User: How does a small protein grip a site where an exposed strand offers backbone hydrogen bonds and greasy side chains sit among charged ones? The target is an Lrp/AsnC family transcriptional regulator from Micrococcales, and the design is a 63-residue minibinder.

Target: MAPTLDTLDQALIARLRADGRAPVAALAKELHAARGTIQSRIARLVAEGVIRRFTVEVDPGLEMHTVRALTMIQLTGATPRGVRALLRTIPEIRTLHTTNGSWDLVAELVAGSLGELDGALSAIRSVRGVANTETSILLATL

Starting binder: MTNDEMLDELLSRGYSVIIEFRDGELALIIRSPKGRESVERRPGDASVADMHDFLARMVEAAR

Co-folded model of the target and the binder:
Amino acid sequence: MAPTLDTLDQALIARLRADGRAPVAALAKELHAARGTIQSRIARLVAEGVIRRFTVEVDPGLEMHTVRALTMIQLTGATPRGVRALLRTIPEIRTLHTTNGSWDLVAELVAGSLGELDGALSAIRSVRGVANTETSILLATL
Amino acid sequence: MTNDEMLDELLSRGYSVIIEFRDGELALIIRSPKGRESVERRPGDASVADMHDFLARMVEAAR
């Protein structure tokens, strides 16, 4: 049976999304709950995997350079067996999706440089069964 | 300027960068914010690194 989030759980998660280091006392005051209740709820949410991890948002100008791209892939009509499995071995491919229309697959790529992206695109092109690709370098995330 | 630096400058100025592989040919397509498109084409076994001078020209045109 999957755990059900009550109103307190949802409010607690919302506050922690905004400030993952919010003190328990402040959360208890804001949410009109005992500190022990807040502590046990956070512990349970973490233990059950509802809260998967805490992380930080870093100034983009201070992060390591990454190049993000979206690659549309068209396969040949006689696509060899294992094409999709081979594409999944390319480490720069973070996600790979099937789609409809003139393109057969959509891949999201993340690379540490244009050179790494170039190498990944060359690897994609080299997979037997890949006919055409079109890669758009992603701008800012809004 | 490295290719990465040139890419960053073009993107910061609102340019679109598209890398196309079609019919055995590699193309680097750069579109300005106003829609002007410039294309460099090479054989499909080339790389984007082979297009450094094209990127440099696009950066100069963007300035």
């Amino acid at each position: 049976m999957a755990p059900t989030l009550d109103t307190l759980d949802q409010a607690l998660i919302a506050r922690l999304r905004a400030d993952g280091r919010a003190p328990v006392a402040a959360l208890a005051k804001e949410l009109h709950a005992a500190r022990g209740t807040i502590q046990s709820r956070i512990a349970r949410l973490v233990a059950e995997g509802v809260i998967r991890r805490f992380t930080v948002e870093v100034d983009p100008g201070l992060e390591m350079h990454t190049v993000r791209a979206l690659t549309m892939i068209q396969l040949t009509g006689a696509t060899p067996r294992g094409v999709r499995a081979l594409l999944r071995t390319i480490p720069e491919i973070r996600t790979l999706h099937t789609t409809n229309g003139s393109w057969d697959l959509v891949a999201e790529l993340v690379a540490g440089s244009l050179g790494e992206l170039d190498g990944a695109l060359s690897a994609i092109r080299s997979v037997r069964g890949v006919a055409n690709t079109e890669t758009s370098i992603l701008l800012a995330t809004l | 300027m490295t290719n990465d630096e040139m890419l960053d400058e073009l993107l910061s100025r609102g340019y679109s960068v598209i890398i196309e592989f079609r019919d055995g040919e590699l193309a680097l397509i750069i579109r300005s914010p106003k829609g002007r498109e410039s294309v460099e084409r090479r054989p499909g076994d080339a790389s984007v690194a082979d297009m450094h001078d094209f990127l440099a020209r696009m950066v100069e045109a963007a300035r």

Reply: It has to satisfy polar groups while covering hydrophobic ones. The binder's first strand pairs with target T133 to I137, its first helix lies against target V67, L114 and L139, and its second helix begins beside target D118. All structures and outcomes here are model predictions, untested by experiment. Mutations always refer to the binder, and each mutant is built on and compared with the parent, the best design so far.

User: L11 in the first helix touches target I137 and L139, and I18 in the first strand touches target E134. Is the binder improved by L11->F with I18->L?

Reply: It appears not; predicted binding worsens. Both new side chains keep those partners, but binder V17 loses its backbone hydrogen bond to target I137. The bulkier phenylalanine may pry at the strand pairing, though either mutation could be responsible.

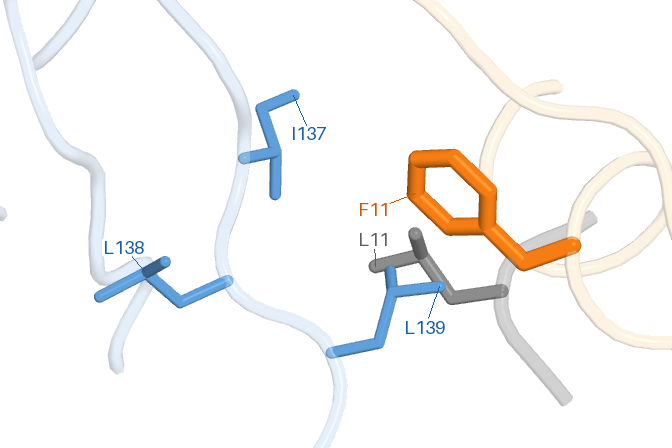
L11->F beside target I137, L138 and L139, with the old side chain gray, the new one orange and target residues blue. Throughout, dashed lines are the polar contacts of just the one model drawn; only those that persist from model to model count as bonds in the text.

User: I19 rests against target L121 and pairs with the backbone of target T135. Does I19->V, together with L11->H, favour binding or disfavour it?

Reply: It strongly disfavours it in the prediction, and no reliable bound arrangement emerges. A shorter valine and a more polar histidine plausibly both cover the hydrophobic surface less well.

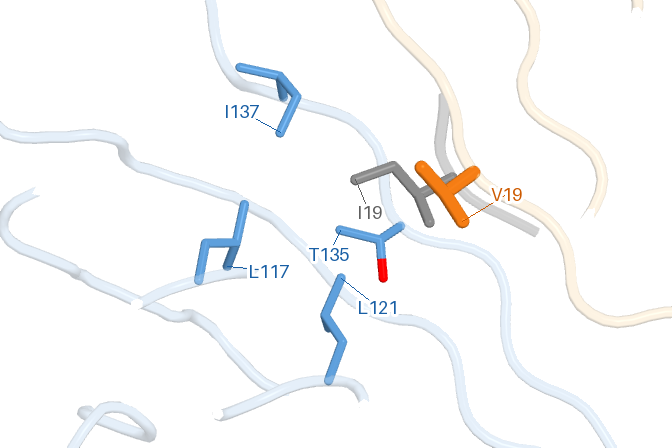
I19->V laid onto the parent's pose, near target L117, L121, T135 and I137.

User: The backbone of loop residue A46 bonds to target R125. V48, in the second helix, touches target L114 and D118 and bonds to D118 through its backbone. Does the A46->G, V48->T mutant bind more tightly or more loosely?

Reply: More tightly, by prediction, so it becomes the parent. Those contacts persist, T48 adds a hydrogen bond to target D118, and binder S47 settles against the same aspartate. A hydroxyl suits a carboxylate neighbour, and glycine may ease the loop's turn, but their contributions cannot be separated.

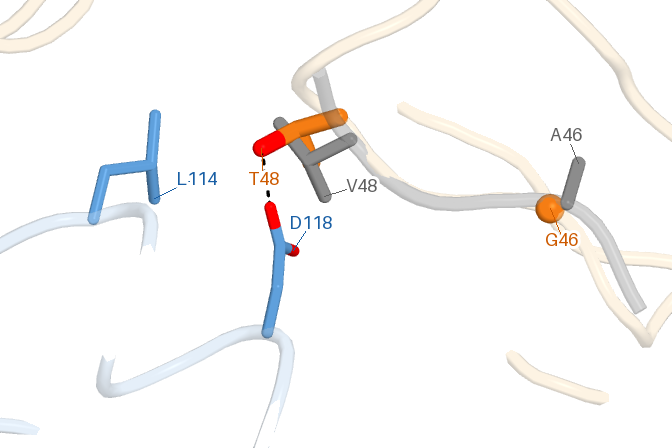
V48->T and A46->G, with target L114 and D118.

User: In the first helix, N3 only grazes target L114, while D4 lies against target H65 and S113 and bonds to the backbone of L114. Does N3->A with D4->A strengthen binding?

Reply: No, modelled binding gets much weaker, and the binder cannot be placed with confidence. Alanine's side chain cannot accept the hydrogen bond that aspartate does, which is a likely cause.

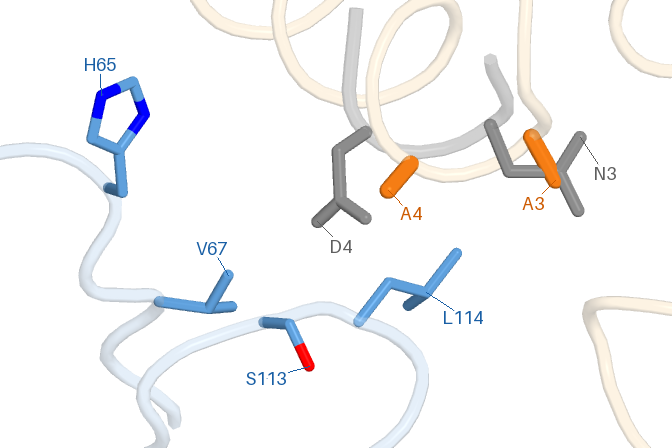
D4->A and N3->A, with target H65, V67, S113 and L114.

User: At the same positions, is the binder improved by N3->T with D4->R?

Reply: It appears not; predicted binding worsens sharply, leaving no trustworthy pose. Arginine is long and donates hydrogen bonds, so it probably cannot replace a compact acceptor.

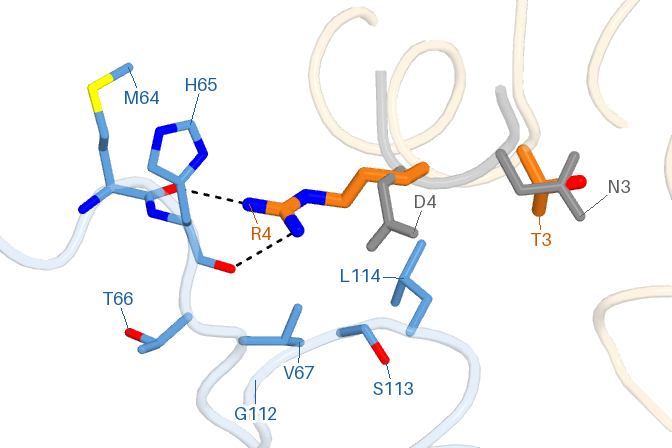
D4->R and N3->T, with target residues including H65, V67, S113 and L114.

User: Does N3->V with I19->D, which replaces the side chain on target L121, favour binding or disfavour it?

Reply: It heavily disfavours it in the model, which finds no convincing complex. Burying a carboxylate among the target's leucines would be costly, making I19->D the likelier culprit.

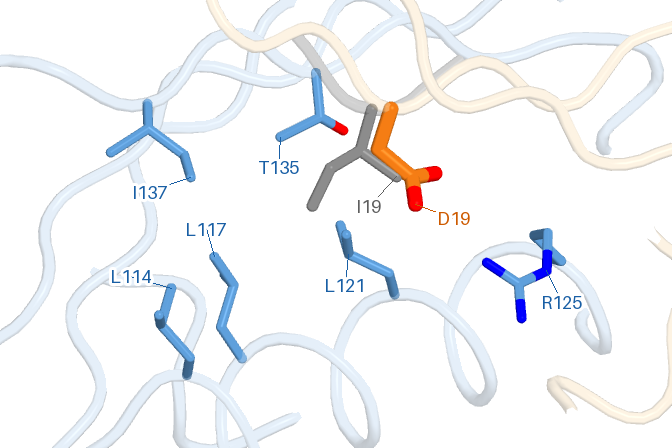
I19->D, with target residues including L117, L121, T135 and I137.

User: F21 leans on target R125 and pairs with the backbone of target T133, while T48 bonds to target D118. Does the F21->L, T48->I mutant bind more tightly or more loosely?

Reply: Far more loosely, the prediction says. L21 keeps both contacts, but I48 lacks the hydroxyl bond, and binder D8 loses its bond to target H65. Leucine may cover the arginine less well than a flat ring, or isoleucine may crowd the helix start.

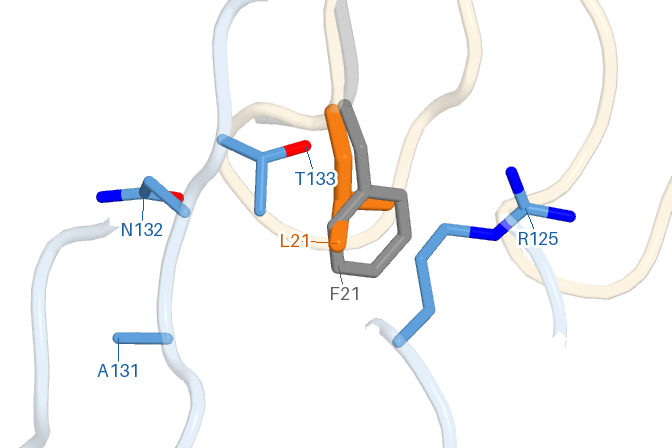
F21->L, with target R125, A131, N132 and T133.

User: A49, in the second helix, just brushes target D118. Does A49->L, with F21->Y beside target R125, strengthen binding?

Reply: No, computed binding gets weaker. Y21 keeps the old contacts and L49 reaches target L114, G115 and D118, yet binder T48 no longer nestles against L114 or D118. The tyrosine hydroxyl may fit poorly, or leucine may displace the neighbouring threonine.

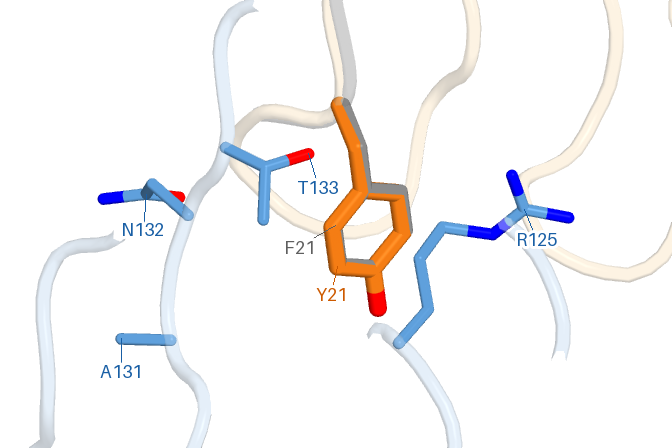
F21->Y, with target R125, A131, N132 and T133.

User: R22, on the first strand, lies against target N132. Is the binder improved by R22->L with A49->G?

Reply: It appears not; predicted binding worsens greatly. L22 still meets N132, but G49 makes no lasting contact and binder T48 slips off target L114. Glycine may loosen the helix, and leucine may be ill suited to a polar neighbour.

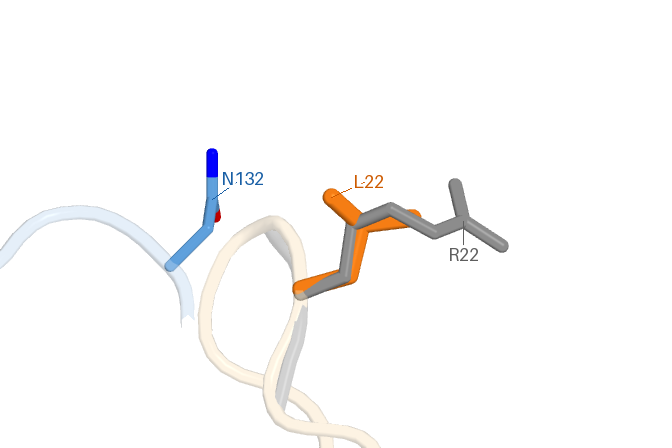
R22->L beside target N132.

User: E20, on the same strand, sits near the like charge of target E134. Does E20->D, with L11->F against target I137 and L139, favour binding or disfavour it?

Reply: It is predicted to disfavour it strongly. The like charges remain close and F11 keeps its partners. Binder R22 gains a salt bridge to E134, but contacts with target H65, N132 and L114 are lost. Both mutants carrying F11 fare poorly, which suggests excess bulk without isolating it.

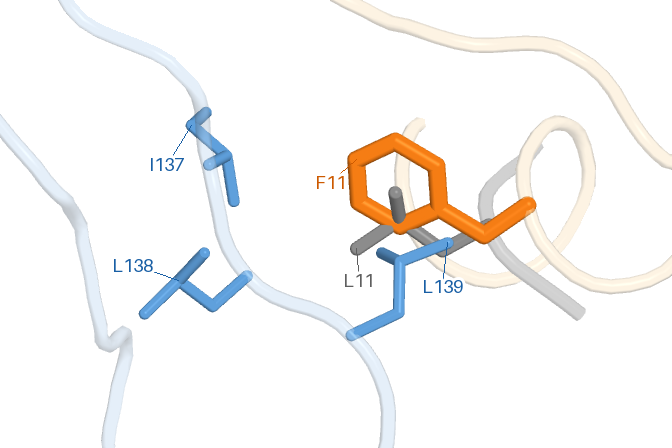
L11->F, with target I137, L138 and L139.

User: Take L11->I at that patch, plus T48->R, where threonine touches target L114 and D118. Is binding tighter or looser?

Reply: Much looser in the model, with no dependable pose. Arginine might seem a match for D118, but it may be too large here, and isoleucine's branching near the backbone could disturb the first helix's fit.

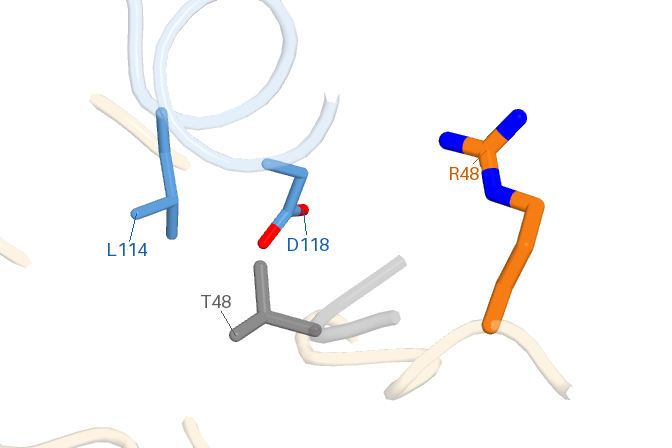
T48->R laid onto the parent's pose, with target L114 and D118.

User: D4 bonds to the backbone of target L114, and I19 covers target L121. Does D4->S with I19->M strengthen binding?

Reply: No, expected binding gets far weaker, and the binder's placement is uncertain. Serine may not reach the backbone, and flexible methionine may lack the shape that isoleucine supplies.

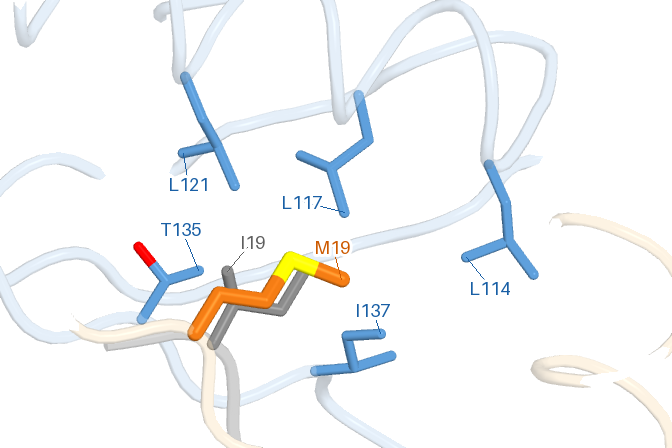
I19->M, with target L114, L117, L121, T135 and I137.

User: T48 touches target L114 and bonds to target D118, which A49 scarcely reaches. Is the binder improved by T48->V with A49->L?

Reply: It appears so; predicted binding improves, and this mutant, still carrying G46, becomes the parent. V48 touches both target residues and keeps the backbone bond, binder S47 bonds to D118, and L49 covers target L114 and G115. The wider hydrophobic contact probably outweighs the lost hydroxyl. L49 also appears in the weaker mutant with T48 and Y21, so its companions seem to matter.

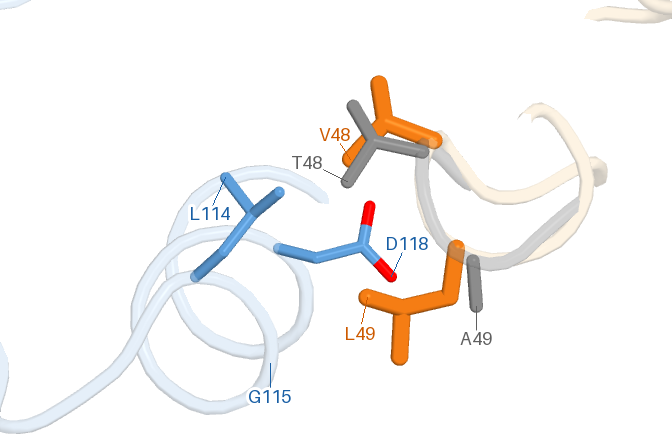
T48->V and A49->L, with target L114, G115 and D118.

User: E20 faces target E134, while S32 in the second strand has no consistent target contact. Does E20->K with S32->D favour binding or disfavour it?

Reply: It disfavours it, by prediction. K20 lies against E134, but binder V48 loses its packing with target D118. Removing a repulsion ought to help, so the contacts explain little; S32->D may act indirectly.

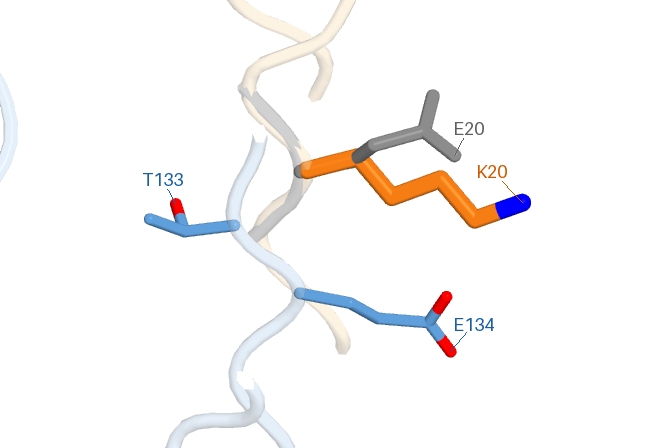
E20->K, with target T133 and E134.

User: D4 meets target H65, S113 and L114, and R22 meets target N132. Does the D4->G, R22->K mutant bind more tightly or more loosely?

Reply: Far more loosely, as modelled. K22 retains its contact, whereas G4 lets go of the target and binder L7 leaves target V67. Losing the aspartate probably unmoors the first helix.

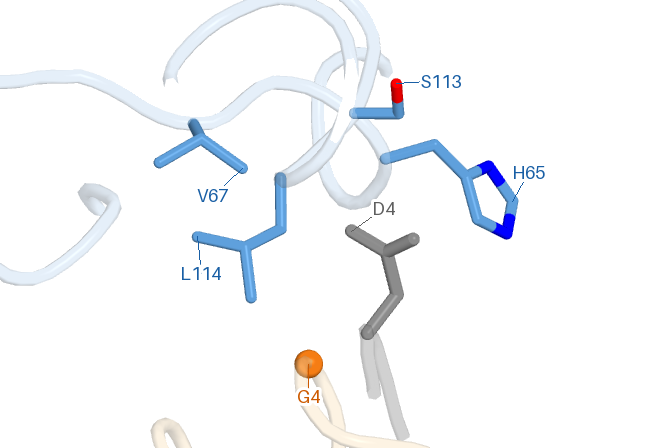
D4->G, with target H65, V67, S113 and L114.

User: S38, in the third strand, has no regular target partner. Does S38->A, with E20->K opposite target E134, strengthen binding?

Reply: No, predicted binding stays about the same, and the parent is kept. K20 again touches E134, to no evident benefit. This hints that S32->D is the liability in the other K20 mutant.

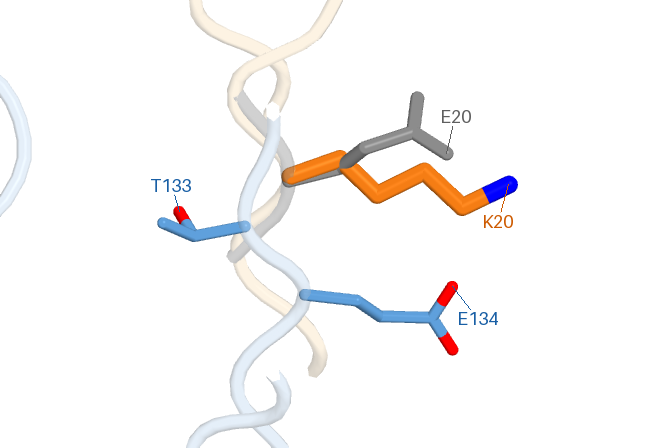
E20->K beside target T133 and E134.

User: V17 touches target I137 and pairs with its backbone, while loop residue G44 makes a backbone bond to target R125. Is the binder improved by V17->I with G44->A?

Reply: It appears not; computed binding worsens. I17 keeps both interactions, but binder A44 and G46 make no bonds to R125, and V48 loses packing with target D118. The loop may need a backbone shape that glycine adopts more easily, though V17->I could contribute.

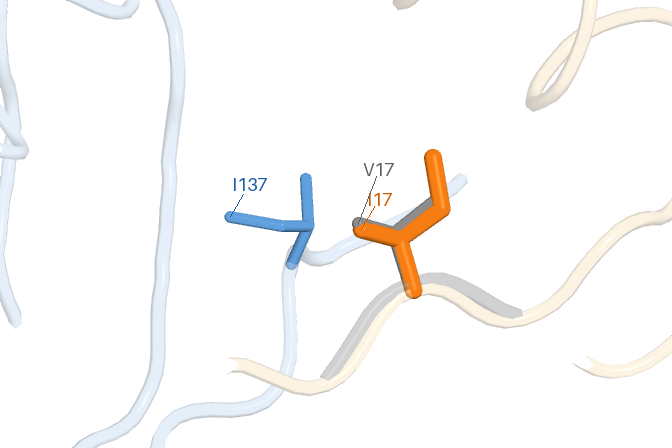
V17->I beside target I137.

User: Neither S38 nor its strand neighbour V39 stays in contact with the target. Does S38->A with V39->I favour binding or disfavour it?

Reply: Neither, the prediction suggests, so the parent stays. The new side chains also lie off the interface, which probably explains the indifference.

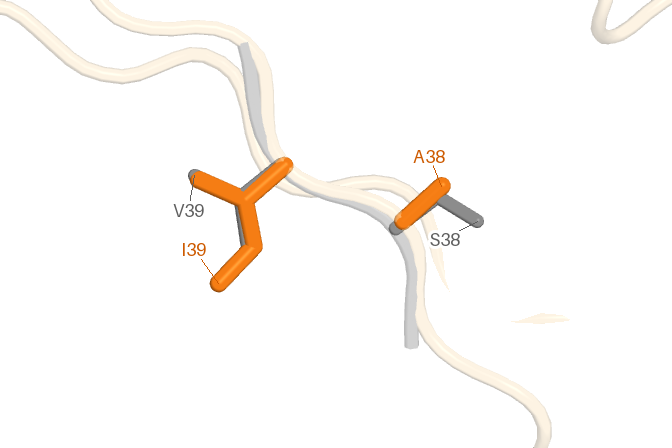
S38->A and V39->I, with no target residue near enough to draw.

User: With D4->S at the bond to target L114, and I19->L at the contact with target L121, is binding tighter or looser?

Reply: Much looser, by prediction, and no credible complex forms. Leucine matches isoleucine in size but branches differently, which may matter, although losing D4 could be enough by itself.

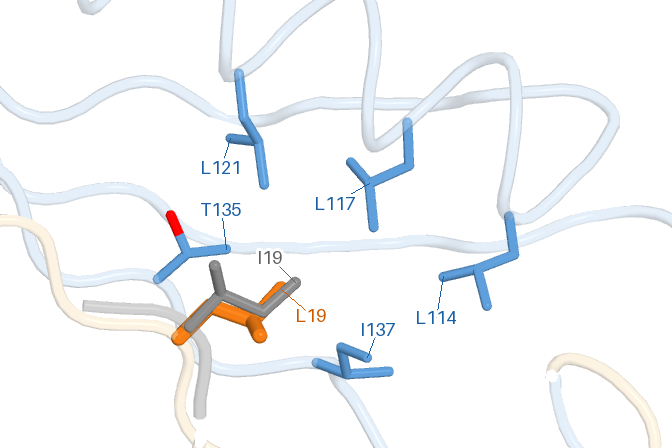
I19->L, with target L114, L117, L121, T135 and I137.

User: Which design is best overall, and what does this target want from a binder?

Reply: The best design differs from the start by A46->G and A49->L. It is predicted to bind better than the start, with a confidently modelled interface.

Its sequence: MTNDEMLDELLSRGYSVIIEFRDGELALIIRSPKGRESVERRPGDGSVLDMHDFLARMVEAAR

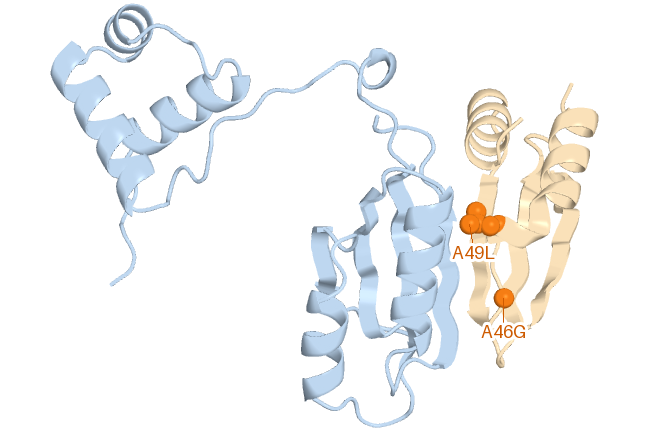
The whole final complex, with the target pale blue, the binder pale orange and side chains that differ from the start as orange spheres.

The predictions favour a binder strand that pairs through V17, I19 and F21 with target I137, T135 and T133, setting isoleucine against target L121 and a phenyl ring against target R125 and A131. In the first helix they favour aspartate at position 4, bonding to the backbone of target L114, and leucine at 11, covering target I137 and L139. Every mutant altering position 4, 11, 19 or 21 fares worse, though each carries a second mutation.

They also favour glycines at binder positions 44 and 46, whose backbones bond to target R125, followed by a compact residue at 48 beside target D118. Valine there, with leucine at 49 over target L114 and G115, is the best combination modelled.

The predictions argue against polar replacements at binder positions 11 and 19, larger side chains at 48, and giving up the aspartate at 4. Reversing the charge at 20 or making conservative changes to the third strand offers no predicted gain.